Engineer: How does a nanobody grip a surface where acidic side chains surround hydrophobic ones? That is the problem at this site on a dinitrogenase iron-molybdenum cofactor biosynthesis domain-containing protein from Methanobacteriales.

The target is: MKIAVATSDQVNTDHFGRAKGFAIYQWDGDELEFVEYLPTNINPEEKHQWQKGLSILGDCEVIIAAQVGMKAKYGIKKANLKLVEEEGTVEEVLERFIKHEKFMSNL

The starting nanobody is: QVQLVESGGGLVQAGGSLRLSCAASGRTDRLKSMGWFRQAQGKEREFVATINLRLGIRYYTNSVKGRFTISRDDATNTVYLQMNSLKPEDTAIYYCAAALQEIYFDDKQTPNFDYWGQGTQVTVSS

Modelled complex:
């Protein structure tokens, strides 16, 4: 399972459409590996930059972001990606996501 | 104070395997990350692999992905580097390192670590 976390500083989660990039993690059900940081190369002077972020997440299954605009939520849903809206540090949101997924897999 | 002791280095033929160990002692309860760096003769020290001690998040430099595996044993405060499919280019002094702060990896920056071991030589012959 590949997990993308919207972040501009790799410390804190960020807004999906304004983040400077995504930190990509691989999770195999037990262990977590950092894969890469994918910059979005957004231009703050241009509108509707969320499409650039979504376009680079082709093999991800889960997106974690602090906030997501309504149009981006629709785009994520149409792409069959799981969305988690959650504020916090990258580690905090990953820890909560992993705990939840482990709990659900034991049902 | 934290002390790091490496072991497991040596001479091996290309295609072979080695397992490095790093035992941490002292005030280890505040460590956030441990990992491995290496320095080949005439080159700058480079990042190899790290593991986040809270969540077990593993980071690898691209040249070792799929060949090297970092792991930990919390009961013994020991971190391992399993090195498979070794190449002559892997010849270097390998250093264990530990950090008191969480390491966030930017592929253009070397993470900063607070404690360092003495190093162990790994030599891969062709």
């Amino acid at each position: 399972m590949k997990i993308a976390v919207a972040t501009s500083d790799q410390v804190n989660t960020d807004h999906f459409g304004r983040a400077k990039g995504f930190a990509i993690y691989q999770w195999d059900g037990d262990e977590l590996e950092f894969v890469e940081y994918l910059p979005t190369n957004i231009n703050p002077e241009e509108k509707h930059q969320w499409q650039k972020g979504l376009s680079i997440l082709g093999d991800c299954e889960v997106i974690i972001a602090a906030q997501v605009g309504m149009k981006a939520k629709y785009g994520i849903k149409k792409a069959n990606l799981k969305l988690v809206e959650e504020e916090g540090t990258v580690e905090e949101v990953l820890e909560r996501f992993i705990k939840h997924e482990k709990f659900m897999s034991n049902l | 104070q934290v002390q790091l002791v490496e072991s497991g280095g040596g001479l091996v033929q290309a295609g072979g395997s080695l397992r490095l160990s790093c035992a941490a002692s002292g005030r280890t309860d505040r460590l956030k990350s441990m990992g491995w760096f290496r320095q080949a003769q005439g080159k700058e020290r480079e990042f190899v692999a790290t593991i986040n001690l809270r969540l077990g998040i593993r980071y690898y430099t691209n040249s070792v992905k799929g060949r090297f595996t970092i792991s930990r044993d919390d009961a013994t405060n020991t971190v391992y580097l399993q090195m498979n499919s070794l190449k002559p280019e892997d010849t270097a002094i390998y250093y264990c390192a530990a950090a008191l702060q969480e390491i966030y990896f930017d592929d253009k920056q070397t993470p900063n670590f607070d404690y360092w071991g003495q190093g162990t030589q790994v030599t891969v012959s062709s």

Analyst: Every structure here is modeled, and every outcome is a prediction rather than a measurement. The binder's CDR2 loop spans a target strand around Leu32 and Phe34 and a target helix bearing Glu91 and Glu95. Each variant is compared with the parent, the best binder so far.

Engineer: What does Ile57Tyr + Arg58Lys + Tyr59Val do?

Analyst: Ile57 rests against target Tyr25 and Leu32, Arg58 forms a salt bridge with target Glu31, and Tyr59 meets target Phe34. The variant is predicted to impair binding. No reliable pose emerges, though tyrosine may be too bulky at 57.

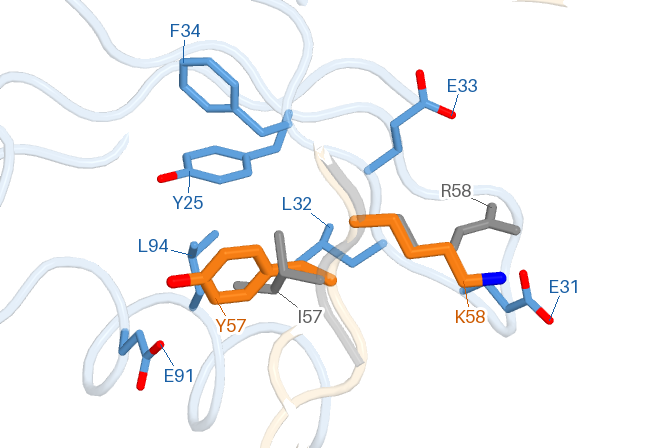
Ile57Tyr and Arg58Lys on the parent's pose near target Tyr25 and Glu31, with old side chains gray, new ones orange and target residues blue. Only one of the repeated predictions is pictured each time, with dashes for its possible hydrogen bonds; the text goes by what most predictions agree on, which may be fewer bonds.

Engineer: And Arg58Ile + Tyr104Gly?

Analyst: Arg58 pairs with target Glu31, while Tyr104 in CDR3 contacts target Val11. The calculation disfavors this combination. Its placement is uncertain, but isoleucine cannot supply the salt bridge, a plausible cost.

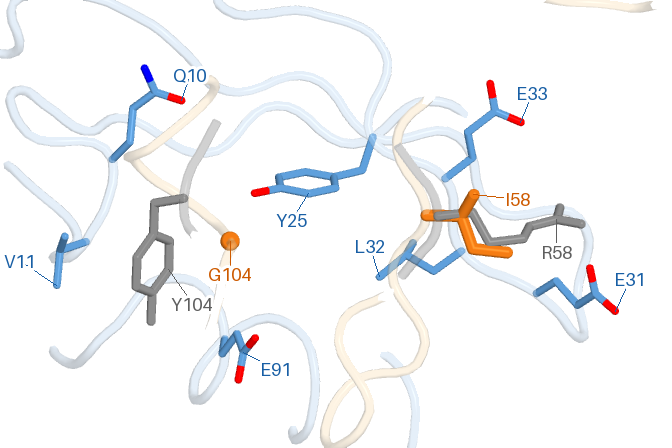
Arg58Ile + Tyr104Gly on the parent's pose near target Glu31 and Val11.

Engineer: What about Arg54Tyr + Ile57Trp?

Analyst: Arg54 bridges to target Glu91 and Glu95, and Ile57 touches target Tyr25 and Leu32. Replacing them is predicted to be damaging, with no dependable pose. Lost charge pairing or crowding could be responsible.

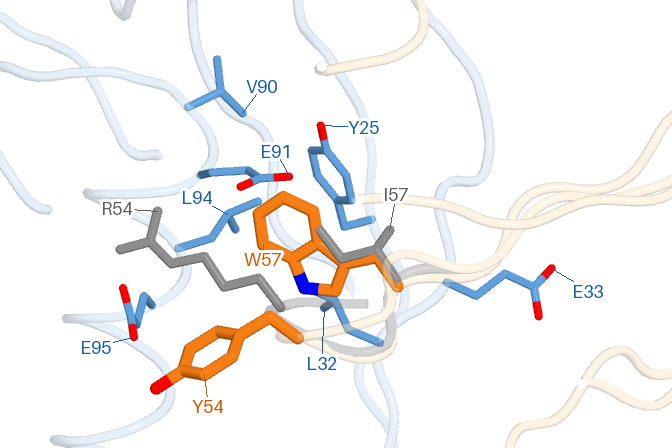
Arg54Tyr + Ile57Trp on the parent's pose near target Tyr25 and Glu95.

Engineer: Tyr104Trp + Asp106Glu enlarges two CDR3 residues.

Analyst: Tyr104 lies against target Val11, and Asp106 grazes target Gln10. Enlarging them is disfavored by the calculation, and the model is too uncertain to show why.

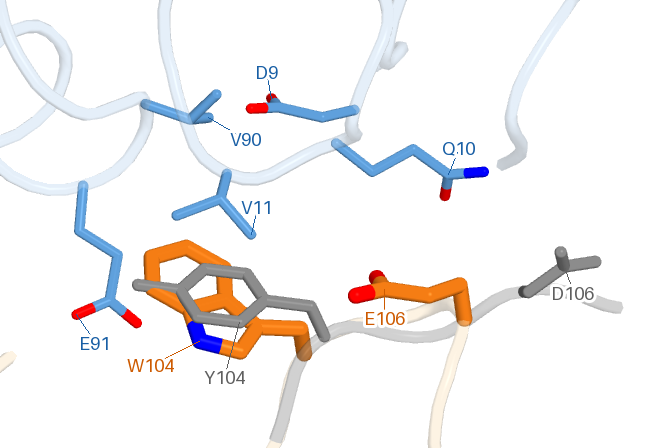
Tyr104Trp + Asp106Glu near target Gln10 and Val11.

Engineer: How does Gly56Ala + Ile57Thr + Glu102Asp fare?

Analyst: Gly56 brushes target Leu32, Ile57 meets target Tyr25 and Leu32, and Glu102 sits near the like-charged target Glu91. The changes are predicted to be tolerated without gain, so the parent stays. Thr57 keeps that packing and hydrogen-bonds to target Glu91, but Asp102 probably preserves the repulsion.

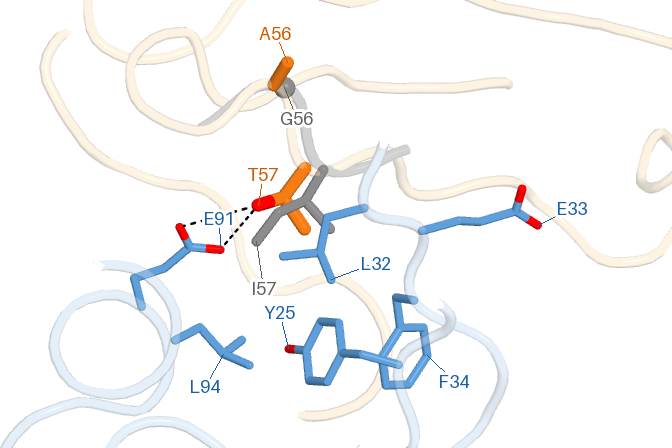
Gly56Ala and Ile57Thr near target Tyr25, Leu32 and Glu91.

Engineer: And Arg54Ser + Leu55Phe + Tyr59Lys?

Analyst: Arg54 and Leu55 both engage target Glu91 and Glu95, and Tyr59 leans on target Phe34. This set is predicted to impair binding. No clear pose forms, perhaps because salt bridges and aromatic packing go together.

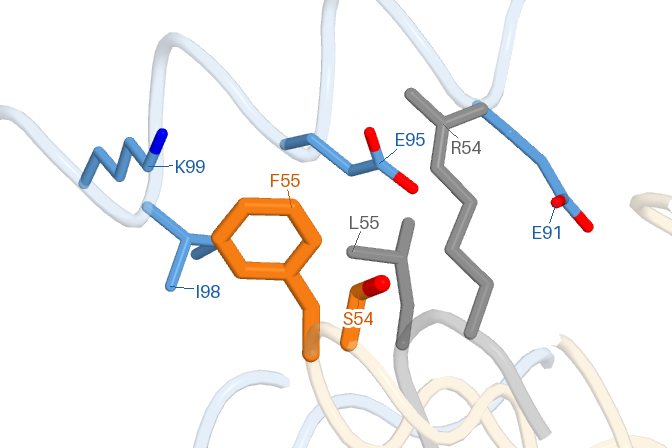
Arg54Ser and Leu55Phe near target Glu91 and Glu95.

Engineer: What happens with Leu55Asp + Ile57Tyr + Tyr59Ser?

Analyst: Leu55 lies along the target helix, while Ile57 and Tyr59 cover target Tyr25, Leu32 and Phe34. The calculation disfavors the variant and cannot place it reliably. Asp55 may repel the target's glutamates, and serine offers little packing surface.

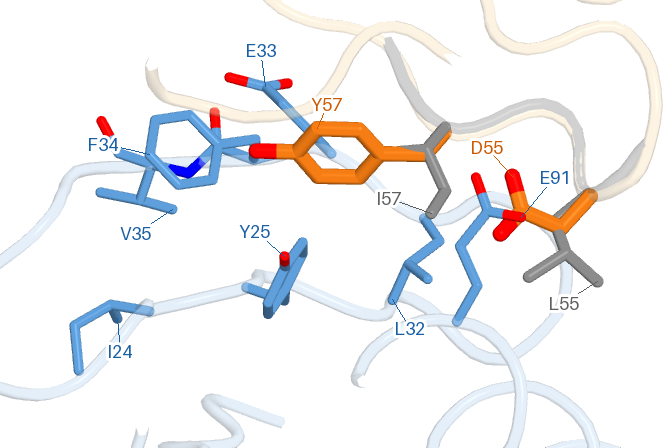
Leu55Asp and Ile57Tyr on the parent's pose near target Tyr25 and Glu91.

Engineer: Consider Gly56Ile + Glu102His + Tyr104Val.

Analyst: The old residues adjoin target Leu32, Glu91 and Val11, respectively. The combination is predicted to be damaging despite removing a like charge. Its contacts are unresolved, though isoleucine might strain the loop where glycine fits.

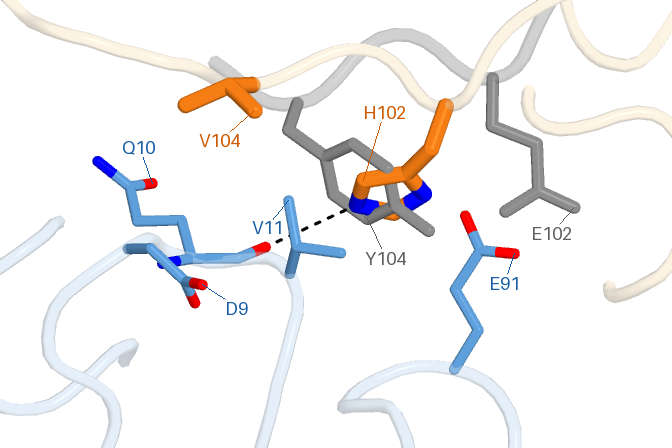
Glu102His and Tyr104Val near target Val11 and Glu91.

Engineer: What about Leu55Val + Arg58Lys + Asp106Asn?

Analyst: Leu55 touches target Glu91 and Glu95, Arg58 pairs with target Glu31, and Asp106 skims target Gln10. This variant is predicted to improve binding and becomes the parent. Val55 still meets target Glu95, and Lys58 retains the salt bridge and backbone hydrogen bonds to target Leu32 and Phe34. Asn106 makes no lasting contact, but shedding negative charge may suit this acidic target.

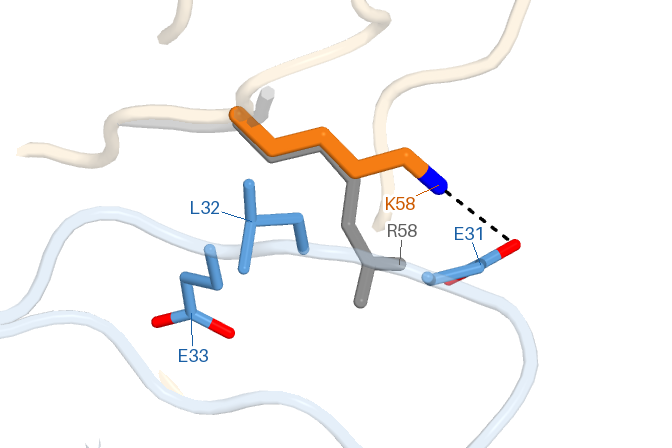
Arg58Lys near target Glu31, Leu32 and Glu33.

Engineer: And Asn52Thr + Tyr104Gly + Phe105Asp?

Analyst: Asn52 hydrogen-bonds to target Glu91, Tyr104 now lacks a steady partner, and Phe105 grazes target Phe34. The calculation favors the set, and all three carry forward. Thr52 keeps the hydrogen bond, Gly104 stays unengaged, and Asp105 settles against target Phe34. CDR3 may fit better, though no single change can take the credit.

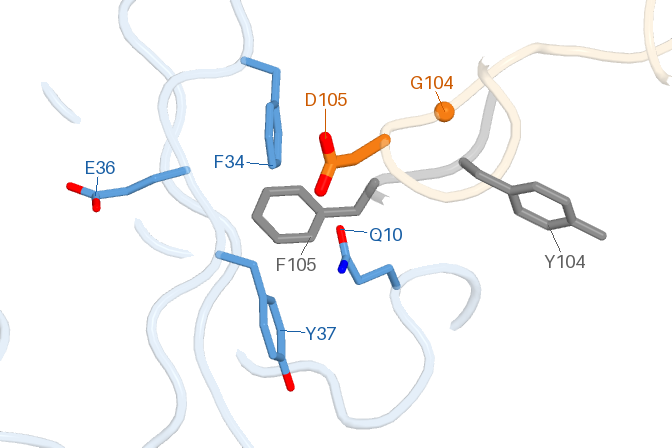
Tyr104Gly and Phe105Asp near target Gln10 and Phe34.

Engineer: How does Gly56Asp + Ile57Lys + Glu102Asn compare?

Analyst: Gly56 brushes target Leu32, Ile57 contacts target Tyr25, Leu32 and Glu91, and Glu102 also abuts that glutamate. The variant is predicted to impair binding severely. No trustworthy pose results, and burying new charges against hydrophobic residues is a likely penalty.

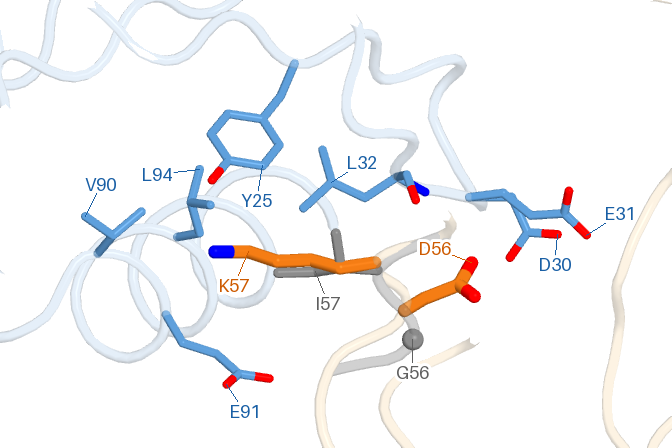
Gly56Asp and Ile57Lys on the parent's pose near target Tyr25 and Leu32.

Engineer: Take Arg54Tyr + Ile57Pro + Asp105Ser.

Analyst: Arg54 pairs with target Glu95, Ile57 covers target Tyr25 and Leu32, and Asp105 meets target Phe34. The calculation strongly disfavors this variant and leaves its pose unsettled. Besides the lost salt bridge, proline may distort the backbone beside Lys58.

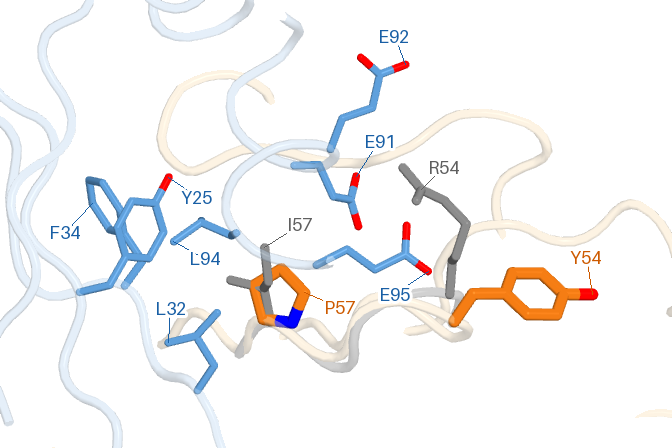
Arg54Tyr and Ile57Pro on the parent's pose near target Leu32 and Glu95.

Engineer: What does Ser33Ala + Asp107Ser do?

Analyst: Neither binder residue, in CDR1 and CDR3 respectively, touches the target consistently. Predicted binding is essentially unchanged, so the parent stays. The replacements make no steady contact either.

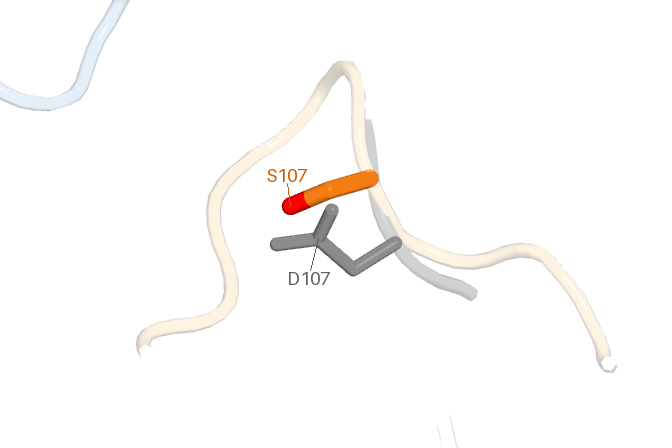
Asp107Ser, with no target residue near enough to draw.

Engineer: And Arg54Lys + Tyr59Phe?

Analyst: Arg54 lies against target Glu91 and bridges to target Glu95, while Tyr59 contacts target Phe34. Though conservative, the pair is predicted to be highly damaging, with no credible pose. Arginine's broad guanidinium group, tyrosine's hydroxyl, or both may matter.

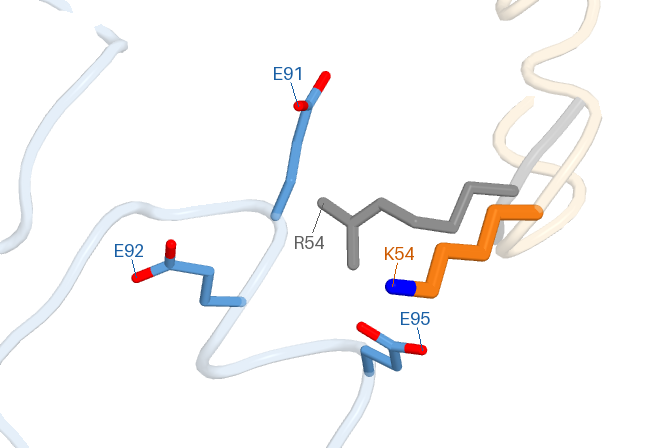
Arg54Lys near target Glu91, Glu92 and Glu95.

Engineer: What about Arg30Ile + Met34Val + Lys108Leu?

Analyst: None of these binder residues has a stable target contact. The set is predicted to be advantageous and is kept. The replacements also lack partners, but Arg54 gains packing against target Glu92 and a backbone hydrogen bond with target Glu91, and Val55 reaches target Leu32. The effect is probably indirect, through loop positioning.

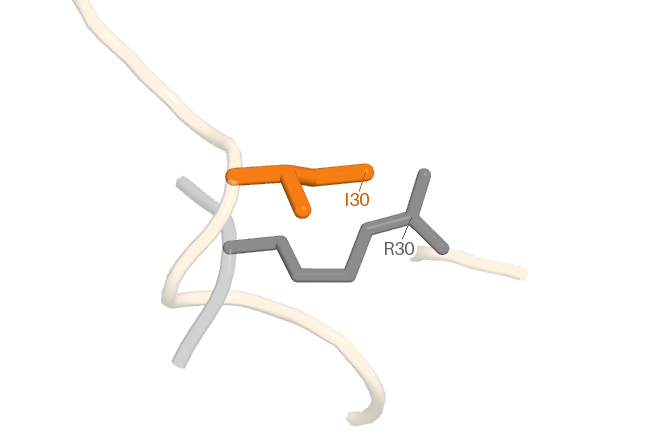
Arg30Ile, with no target residue near enough to draw.

Engineer: How does Ser33Ala + Asp107Ser fare on this parent?

Analyst: Both binder residues still lack steady target contacts. Here the pair is predicted to improve binding and carries forward. Neither replacement engages directly, but Val55 gains target Leu94, Ile57 gains target Glu91, and Asn106 hydrogen-bonds to the backbone of target Asp9. Arg54 loses its backbone bond with target Glu91 and a salt bridge to target Glu92. The pair's value apparently depends on the surrounding sequence.

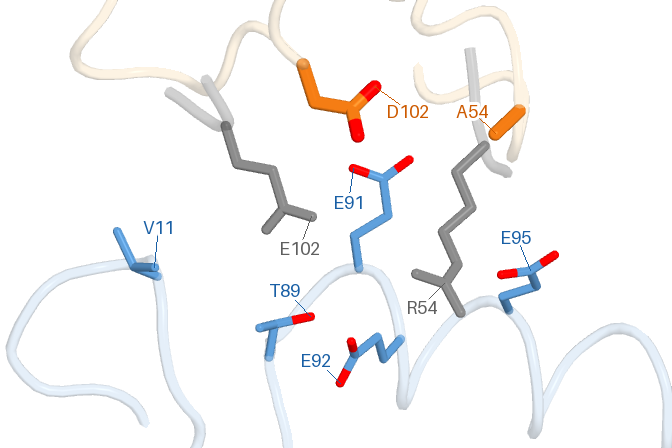
Arg54Ala and Glu102Asp near target Glu91, Glu92 and Glu95.

Engineer: Between those two steps comes Arg54Ala + Glu102Asp + Asp105Glu, made on the parent that still has Ser33 and Asp107. How does it compare with that parent?

Analyst: There, Arg54 bridges to target Glu92 and Glu95, Glu102 touches target Thr89, and Asp105 engages target Gln10 and Phe34. The variant is strongly disfavored by the calculation. Its pose is uncertain, and the lost salt bridges are a likely cause. That parent therefore stays, and is the one that receives Ser33Ala + Asp107Ser.

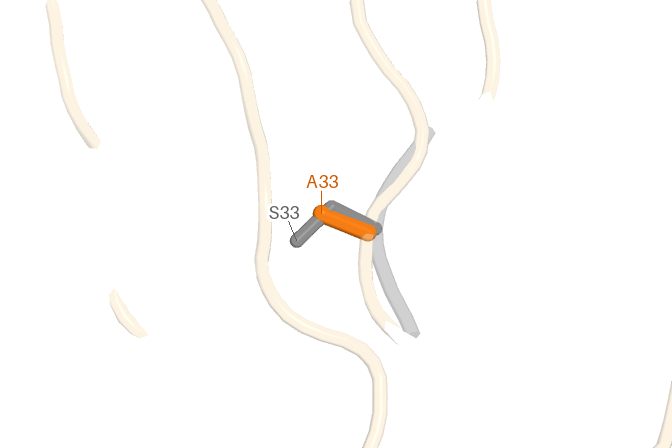
Ser33Ala, with no target residue near enough to draw.

Engineer: With Ala33 and Ser107 in the parent, what does Tyr59Trp + Gly104Ala do?

Analyst: Tyr59 rests on target Phe34, and Gly104 skims target Gln10. The pair is predicted to impair binding greatly. Trp59 still meets target Phe34 and Ala104 presses against target Gln10, but Asp105 and Asn106 lose their hydrogen bonds to that target loop, and Val55 leaves target Leu94. Added bulk may displace the binder's loops.

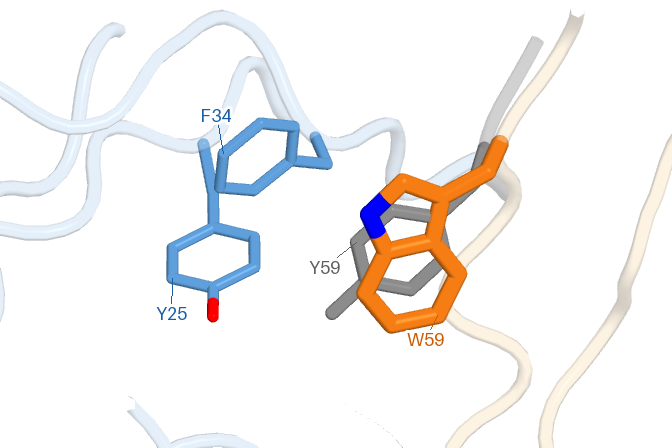
Tyr59Trp near target Tyr25 and Phe34.

Engineer: Which design is best overall?

Analyst: It combines Leu55Val + Arg58Lys + Asp106Asn, Asn52Thr + Tyr104Gly + Phe105Asp, Arg30Ile + Met34Val + Lys108Leu, and Ser33Ala + Asp107Ser. The calculation favors it far above the start and models its interface with confidence.

Its sequence is: QVQLVESGGGLVQAGGSLRLSCAASGRTDILKAVGWFRQAQGKEREFVATITLRVGIKYYTNSVKGRFTISRDDATNTVYLQMNSLKPEDTAIYYCAAALQEIGDNSLQTPNFDYWGQGTQVTVSS

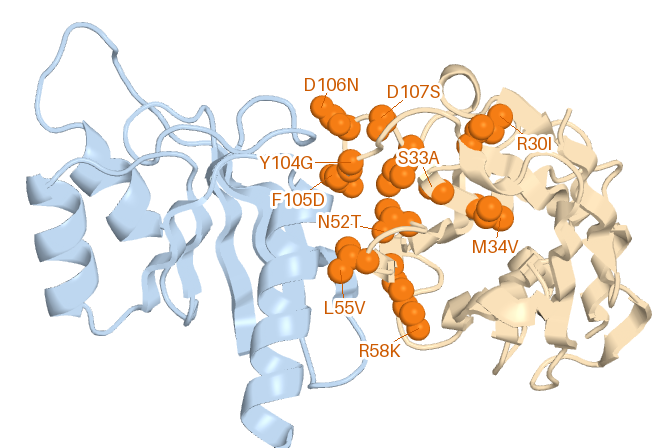
The final complex, with the target pale blue, the binder pale orange and changed side chains as orange spheres.

Engineer: So what does this target want from a binder?

Analyst: The predictions favor an interface carried by CDR2. Thr52 hydrogen-bonds to target Glu91, and Arg54 pairs with target Glu95. Compact side chains at 55 and 57 cover target Leu32 and Leu94. A positive residue at 58 meets target Glu31 while its backbone pairs with the target strand, and Tyr59 rests on target Phe34. In CDR3, they favor glycine at 104, with Asp105 and Asn106 hydrogen-bonding to target Gln10 and Asp9.

They disfavor variants that replace Arg54 or Tyr59, or put an aromatic, lysine or proline at 57. Those changes always come with others, so each warning is an inference.